Engineer: The target is endoribonuclease YbeY from unclassified Elusimicrobiota, possibly just one domain of it.

Target sequence: MKKKKITSQKIRVHKFNTSKEVPEELHNKIREIVFRTLKYERHNSGCELAVILTSDDEIQKLNSQYLDREAPTDILCFPYNEKGSIAGDIFISLDRAEEQAEEYGNTFKQEILFLVIHGVLHLLDWRDDTESSRRKMLRRQEEILNDFIT

Starting minibinder: MTLRLTLQPDGTLVVEARDESGARFVEALREILDEYERTGDRDAARRALARLFQQSPQERRASLSFMIENNLSADEFQDAMLRAFQGRLVRQ

Structure prediction before any mutation:
Amino acid sequence: MKKKKITSQKIRVHKFNTSKEVPEELHNKIREIVFRTLKYERHNSGCELAVILTSDDEIQKLNSQYLDREAPTDILCFPYNEKGSIAGDIFISLDRAEEQAEEYGNTFKQEILFLVIHGVLHLLDWRDDTESSRRKMLRRQEEILNDFIT
Amino acid sequence: MTLRLTLQPDGTLVVEARDESGARFVEALREILDEYERTGDRDAARRALARLFQQSPQERRASLSFMIENNLSADEFQDAMLRAFQGRLVRQ
Repeated sequence: MKKKKITSQKIRVHKFNTSKEVPEELHNKIREIVFRTLKYERHNSGCELAVILTSDDEIQKLNSQYLDREAPTDILCFPYNEKGSIAGDIFISLDRAEEQAEEYGNTFKQEILFLVIHGVLHLLDWRDDTESSRRKMLRRQEEILNDFIT
Repeated sequence: MTLRLTLQPDGTLVVEARDESGARFVEALREILDEYERTGDRDAARRALARLFQQSPQERRASLSFMIENNLSADEFQDAMLRAFQGRLVRQ
């Protein structure tokens, strides 16, 4: 059976309602960094993740229509974890990623990967609701990204 | 999935429950759509639907999967949901 002990890993990347160009190389790197984040965090169970690259307008509408929230956001995560598996949808605003890349002096691709790591850590129950937890989470994101790009 | 969603050629969205969780969602959805029909208050209906999805993660997953698979924007999906009161919620 194909799924037996192979850690059923289904990582899909979609472009949705955005005109920004997203090369196939970036799709591959997103899948790779999702896997790398799970490995770095010692998650050996299966996963079923979708990373959806979209516009700022679309992500705000999803936030409003599914969570009754009007806050702007660069990332939106919907967890579906069941029976030890990690599952979820991670929506990322390409518009916000572009702006943040310029602000932080990163490439566009690096900023997208940073947000992907953030989403995966959230699905692994990392918190950033205190200053201490926020700093710890950001440091881990930087560690994983730096390990990935070396 | 707790729900099955089908978009008919005339734009009508059919929402079917596949288990008990889905059945509770469909009943709550029917109440929202009945109130919307009575009042015409679209903003109230939108908020009620958002709160229902917030409380219903399995049904939210089904809806998001449907949107992505059918290339529907959030606005298009919401419009289809609010129009569903005319087509009834159908069980197979």

Analyst: Every structure and binding effect discussed here is predicted by computation, not measured.

Engineer: The first step is F53->M. What does the binder's F53 touch, and what follows?

Analyst: It rests on the target's Y66, from helix 2. Predicted binding is weaker with methionine. M53 still reaches Y66, but neighboring binder residues lose contacts with the target's L67 and D68. A flexible chain probably supports this region less well than a ring.

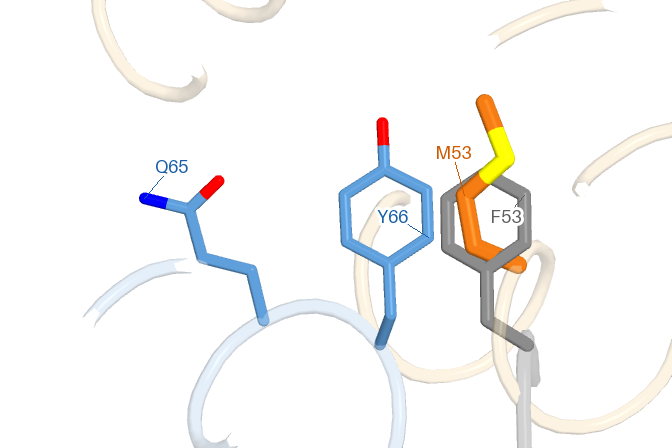
F53->M beside the target's Q65 and Y66, with the old side chain gray, the new one orange and target residues blue. Dashes in these pictures mark polar contacts in a single prediction; the text goes by what most predictions agree on, which may be fewer bonds.

Engineer: What about R47->M/D75->E?

Analyst: R47 forms a salt bridge with the target's D68, while D75, in helix 4, pairs with the target's K61 and hydrogen-bonds to its Q65. The combination is expected to hurt. M47 finds no stable partner, the binder's R51 also releases D68, and E75 keeps only the salt bridge. Either edit could be responsible.

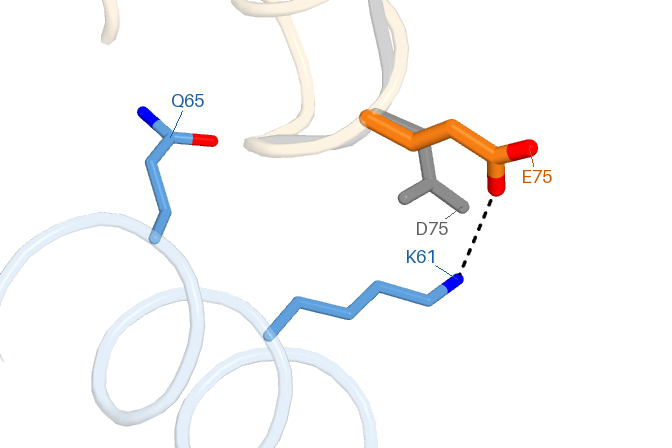
D75->E with the target's K61 and Q65.

Engineer: And R61->I, in helix 3?

Analyst: The binder's R61 pairs with the target's E48 and lies against its Y80. Isoleucine is predicted to destabilize the complex severely, leaving no reliable binding pose. A short, uncharged side chain presumably cannot satisfy this acidic patch.

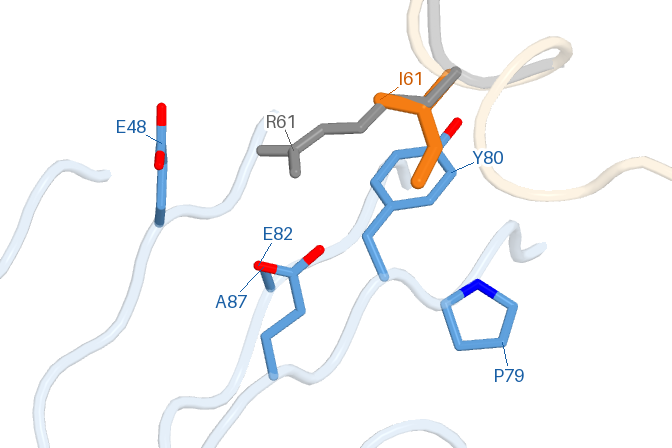
R61->I laid onto the earlier pose, with the target's E48, P79, Y80, E82 and A87.

Engineer: How does R47->F fare on its own?

Analyst: It replaces the arginine that pairs with the target's D68, and predicted binding is weaker. F47 makes no lasting contact, and the binder's A50 and R51 lose D68 too. Positive charge seems to suit this spot better than a hydrophobic group.

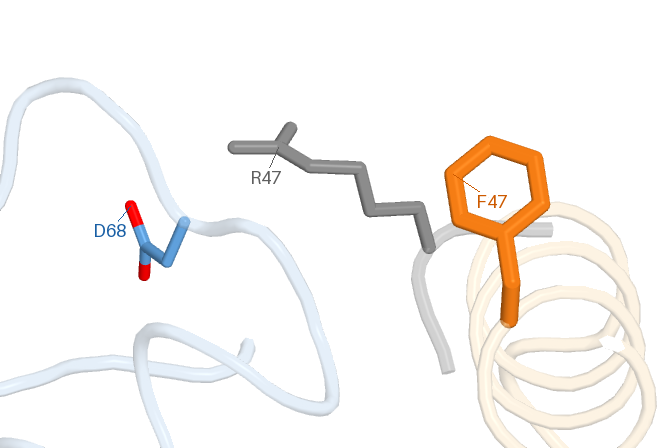
R47->F near the target's D68.

Engineer: Suppose the phenylalanine against the target's Y66 gains a hydroxyl, F53->Y.

Analyst: That is expected to help, and it becomes the baseline. Y53 keeps the ring contact with Y66. No new hydrogen bond appears and a few nearby contacts fade, so the contacts leave the gain unexplained.

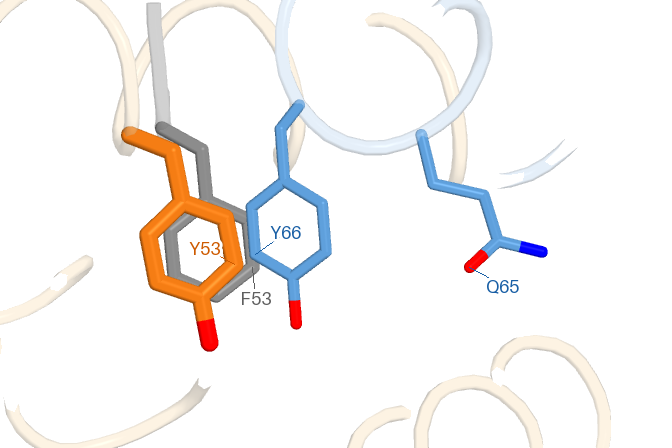
F53->Y with the target's Q65 and Y66.

Engineer: What does D43->E/S56->F do?

Analyst: D43, in helix 2, and S56, in the following loop, have no regular contact with the target. The pair is predicted to stabilize the complex, and both edits carry forward. Neither new residue settles against the target, and the binder's Q54 stops packing on the target's L67. Any benefit may be indirect, and cannot be assigned to either edit.

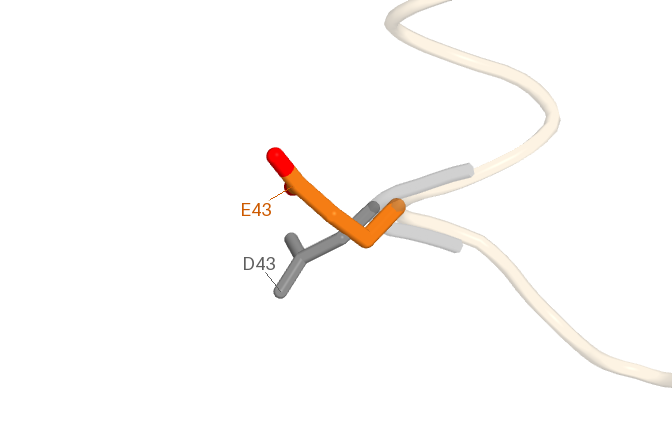
D43->E, with no target residue close enough to draw.

Engineer: Take Q54->F/P57->K.

Analyst: In this baseline, Q54 only grazes the target's Y66, L67 and D68, and P57 brushes its Y80. Predicted binding is much weaker. F54 does lie against L67, but K57 stays marginal and the binder's L64 loses the target's F91. The added bulk, or the loss of proline early in helix 3, might shift how the binder sits.

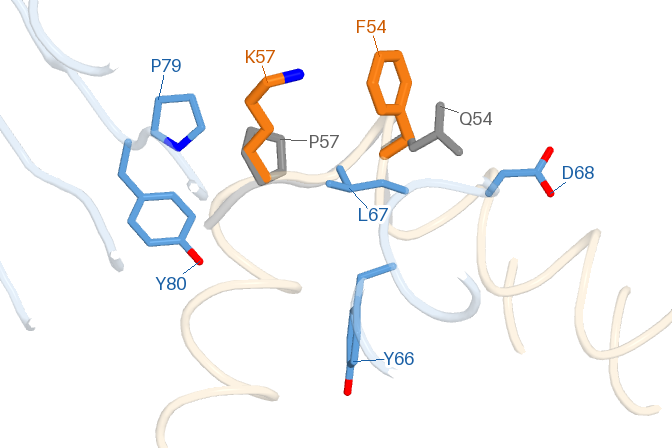
Q54->F/P57->K with the target's Y66, L67, D68, P79 and Y80.

Engineer: And R60->A/Q78->K?

Analyst: R60 lies across the target's Y66 and F78, and Q78 leans on the target's Q65. These edits are expected to hurt. A60 reaches only Y66, and K78 scarcely meets Q65. Both sites lose packing, so either may contribute.

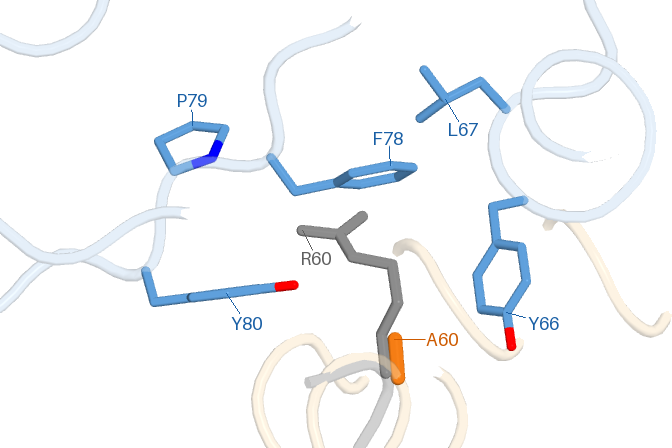
R60->A with the target's Y66, L67, F78, P79 and Y80.

Engineer: What happens with Y53->Q?

Analyst: Y53 supplies a ring against the target's Y66. With glutamine, predicted binding is far weaker. Q53 still touches Y66, and the binder even regains polar contacts with the target's L67 and D68. Taken with methionine's result, this suggests that the position needs an aromatic face.

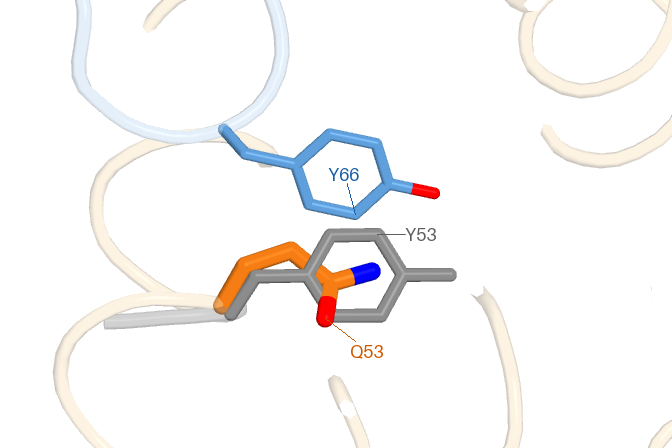
Y53->Q beside the target's Y66.

Engineer: Does D34->A matter?

Analyst: D34 sits in helix 1, with no stable target contact. Predicted binding is essentially unchanged, so the baseline keeps aspartate. Alanine makes no contact either, as fits a position outside the interface.

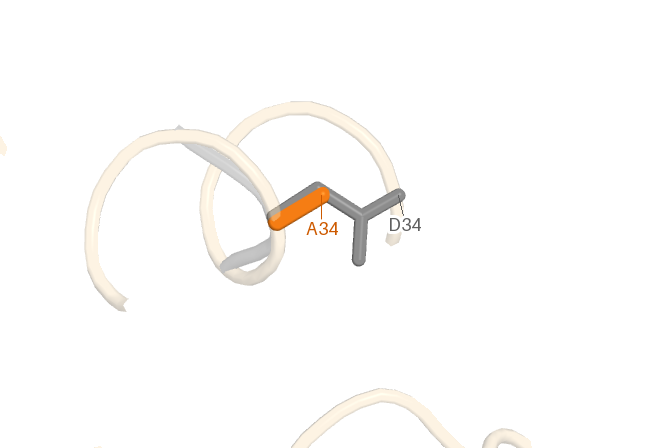
D34->A, with no target residue near enough to show.

Engineer: How about R61->S/I68->R?

Analyst: R61 engages the target's E48 and Y80, while I68 covers its H14, F16, I52 and F91. The pair is predicted to destabilize the complex. S61 keeps Y80 but loses the salt bridge. R68 pairs with the target's D89, yet gives up the hydrophobic packing and approaches the target's positive R12. The new bridge apparently cannot offset the combined costs.

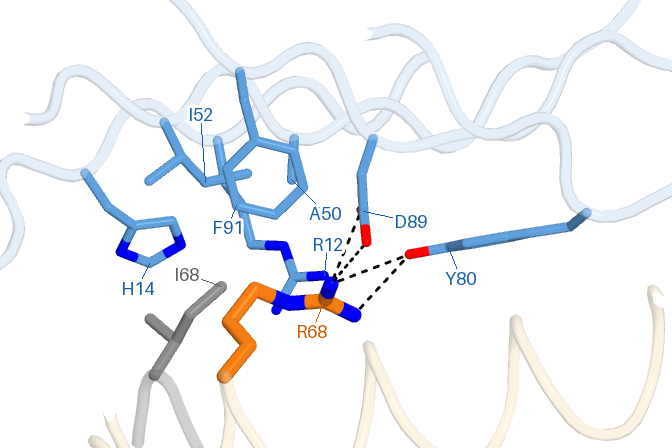
I68->R with the target's R12, H14, A50, I52, Y80, D89 and F91.

Engineer: What comes of R60->V?

Analyst: The arginine packs against the target's Y66 and F78 without a salt bridge. Predicted binding is stronger with valine, which joins the baseline. V60 holds both rings, and the binder's Q58 gains a hydrogen bond to the backbone of the target's Y80. A compact hydrophobic group probably fills this space without bringing along an unpaired charge.

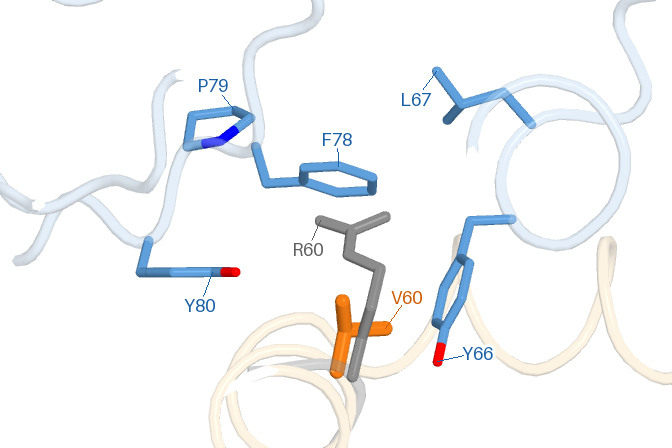
R60->V with the target's Y66, L67, F78, P79 and Y80.

Engineer: Consider Q54->W/R61->V.

Analyst: Q54 now rests on the target's L67, and R61 still holds its E48 and Y80. This step is expected to hurt badly, and no dependable pose emerges. Given the isoleucine result, losing R61 could be enough, though the tryptophan's share is unknown.

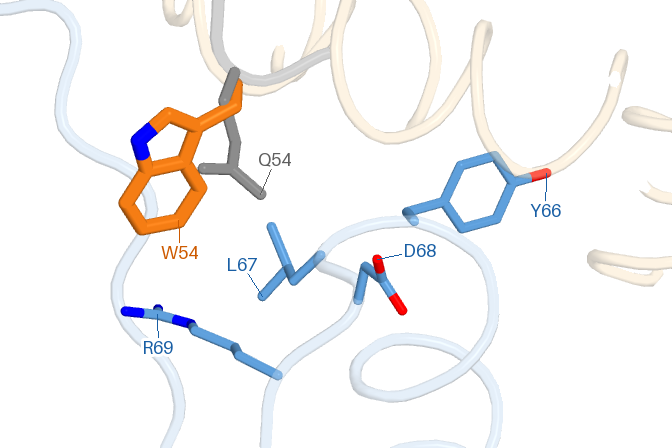
Q54->W with the target's Y66, L67, D68 and R69.

Engineer: And V60->M?

Analyst: V60 nestles against the target's Y66 and F78. Methionine is predicted to destabilize the complex. It touches the same rings, but the binder's L64 loses the target's F91, and its A50 loses the target's D68. Like arginine, methionine may be too long for a snug fit.

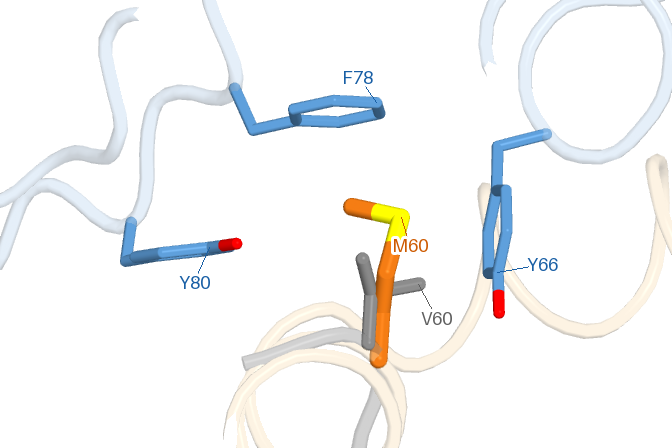
V60->M with the target's Y66, F78 and Y80.

Engineer: What about Q78->F, in helix 4?

Analyst: Q78 hydrogen-bonds to the target's Q65 and lies against it. Predicted binding is stronger, so phenylalanine enters the baseline. The ring keeps the packing without the hydrogen bond. The binder's R46, Q54 and V60 also gain contacts with the target's Q65, L67 backbone and Y80, respectively. Covering Q65 broadly seems to be worth more than bonding to it here.

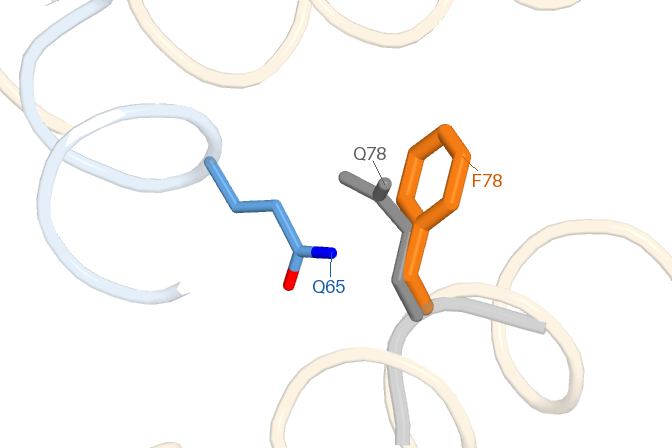
Q78->F beside the target's Q65.

Engineer: How does S63->E turn out?

Analyst: S63 is a small helix 3 residue against the target's Y66. Glutamate is expected to hurt greatly, with no trustworthy pose remaining. A larger, charged group probably cannot fit so close to that ring.

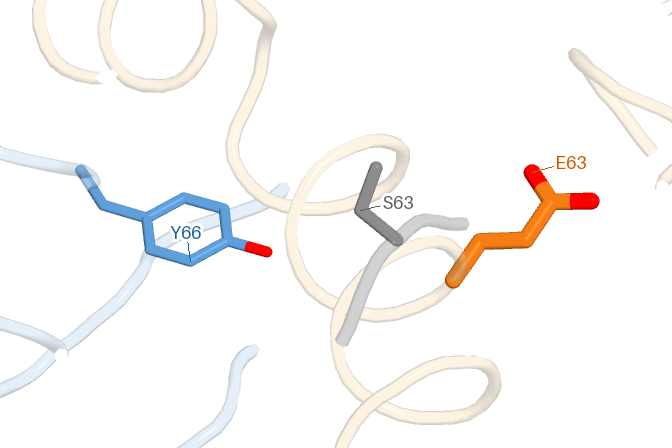
S63->E laid onto the earlier pose, beside the target's Y66.

Engineer: And R61->L?

Analyst: R61 now bridges to both E48 and E82 of the target and still lies on its Y80. Predicted binding is much weaker, and the binder has no well-defined placement. Leucine echoes isoleucine, suggesting that hydrophobic packing cannot replace the charge pairing.

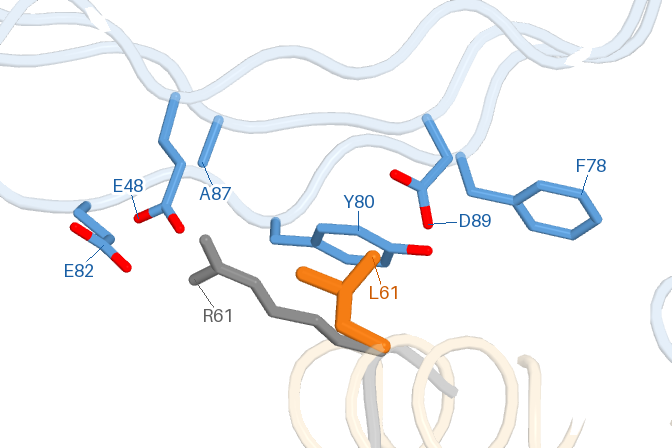
R61->L laid onto the earlier pose, with the target's E48, F78, Y80, E82, A87 and D89.

Engineer: What does L64->F/A74->S do?

Analyst: L64 contacts the target's Y66, F78 and F91. A74 touches the target's K61 and L62, with a backbone hydrogen bond to its E58. Predicted binding stays about level, and the baseline stands. F64 additionally reaches L62 and S74 adds a hydrogen bond to E58, but the binder's R46 loses a salt bridge to the target's E70, and its Q54 loses a hydrogen bond. Gains and losses may cancel.

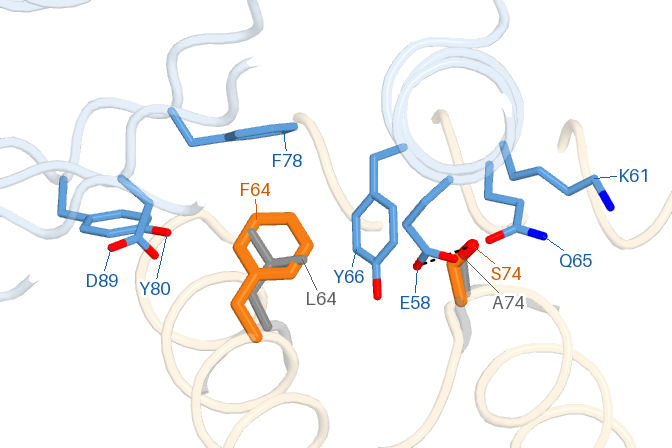
L64->F/A74->S with the target's E58, K61, Q65, Y66, F78, Y80 and D89.

Engineer: Which design comes out best overall?

Analyst: The one carrying D43->E/F53->Y/S56->F/R60->V/Q78->F. Its predicted binding is far stronger than the starting design's, and its interface is modelled with confidence.

Final sequence: MTLRLTLQPDGTLVVEARDESGARFVEALREILDEYERTGDREAARRALARLYQQFPQEVRASLSFMIENNLSADEFFDAMLRAFQGRLVRQ

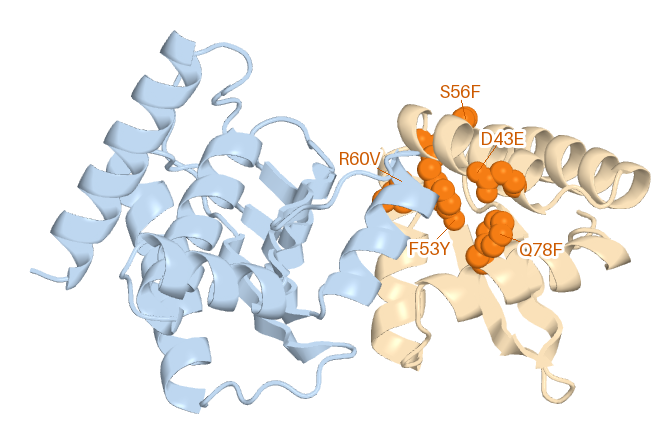
The whole final complex, with the target pale blue, the binder pale orange and side chains that differ from the start as orange spheres.

Engineer: So what does this target want from a binder?

Analyst: The predictions favor close packing around the target's Y66: an aromatic at binder position 53, preferably tyrosine, a compact valine at 60, and a small residue such as serine at 63. The binder's L64, M67 and I68 extend that hydrophobic surface, with L64 and I68 reaching the target's strands, and phenylalanine at binder position 78 covers the target's Q65.

Around this core, they favor complementary charges. Binder position 61 needs arginine to meet the target's E48 and E82. The binder's R46 pairs with the target's D68 and E70, and its D75 with the target's K61, although neither is tested alone.

The predictions argue against hydrophobic replacements at binder positions 47 and 61, nonaromatic residues at 53, long chains at 60 and glutamate at 63. Large rings at 54 and arginine at 68 are also suspect, but they appear only alongside other edits.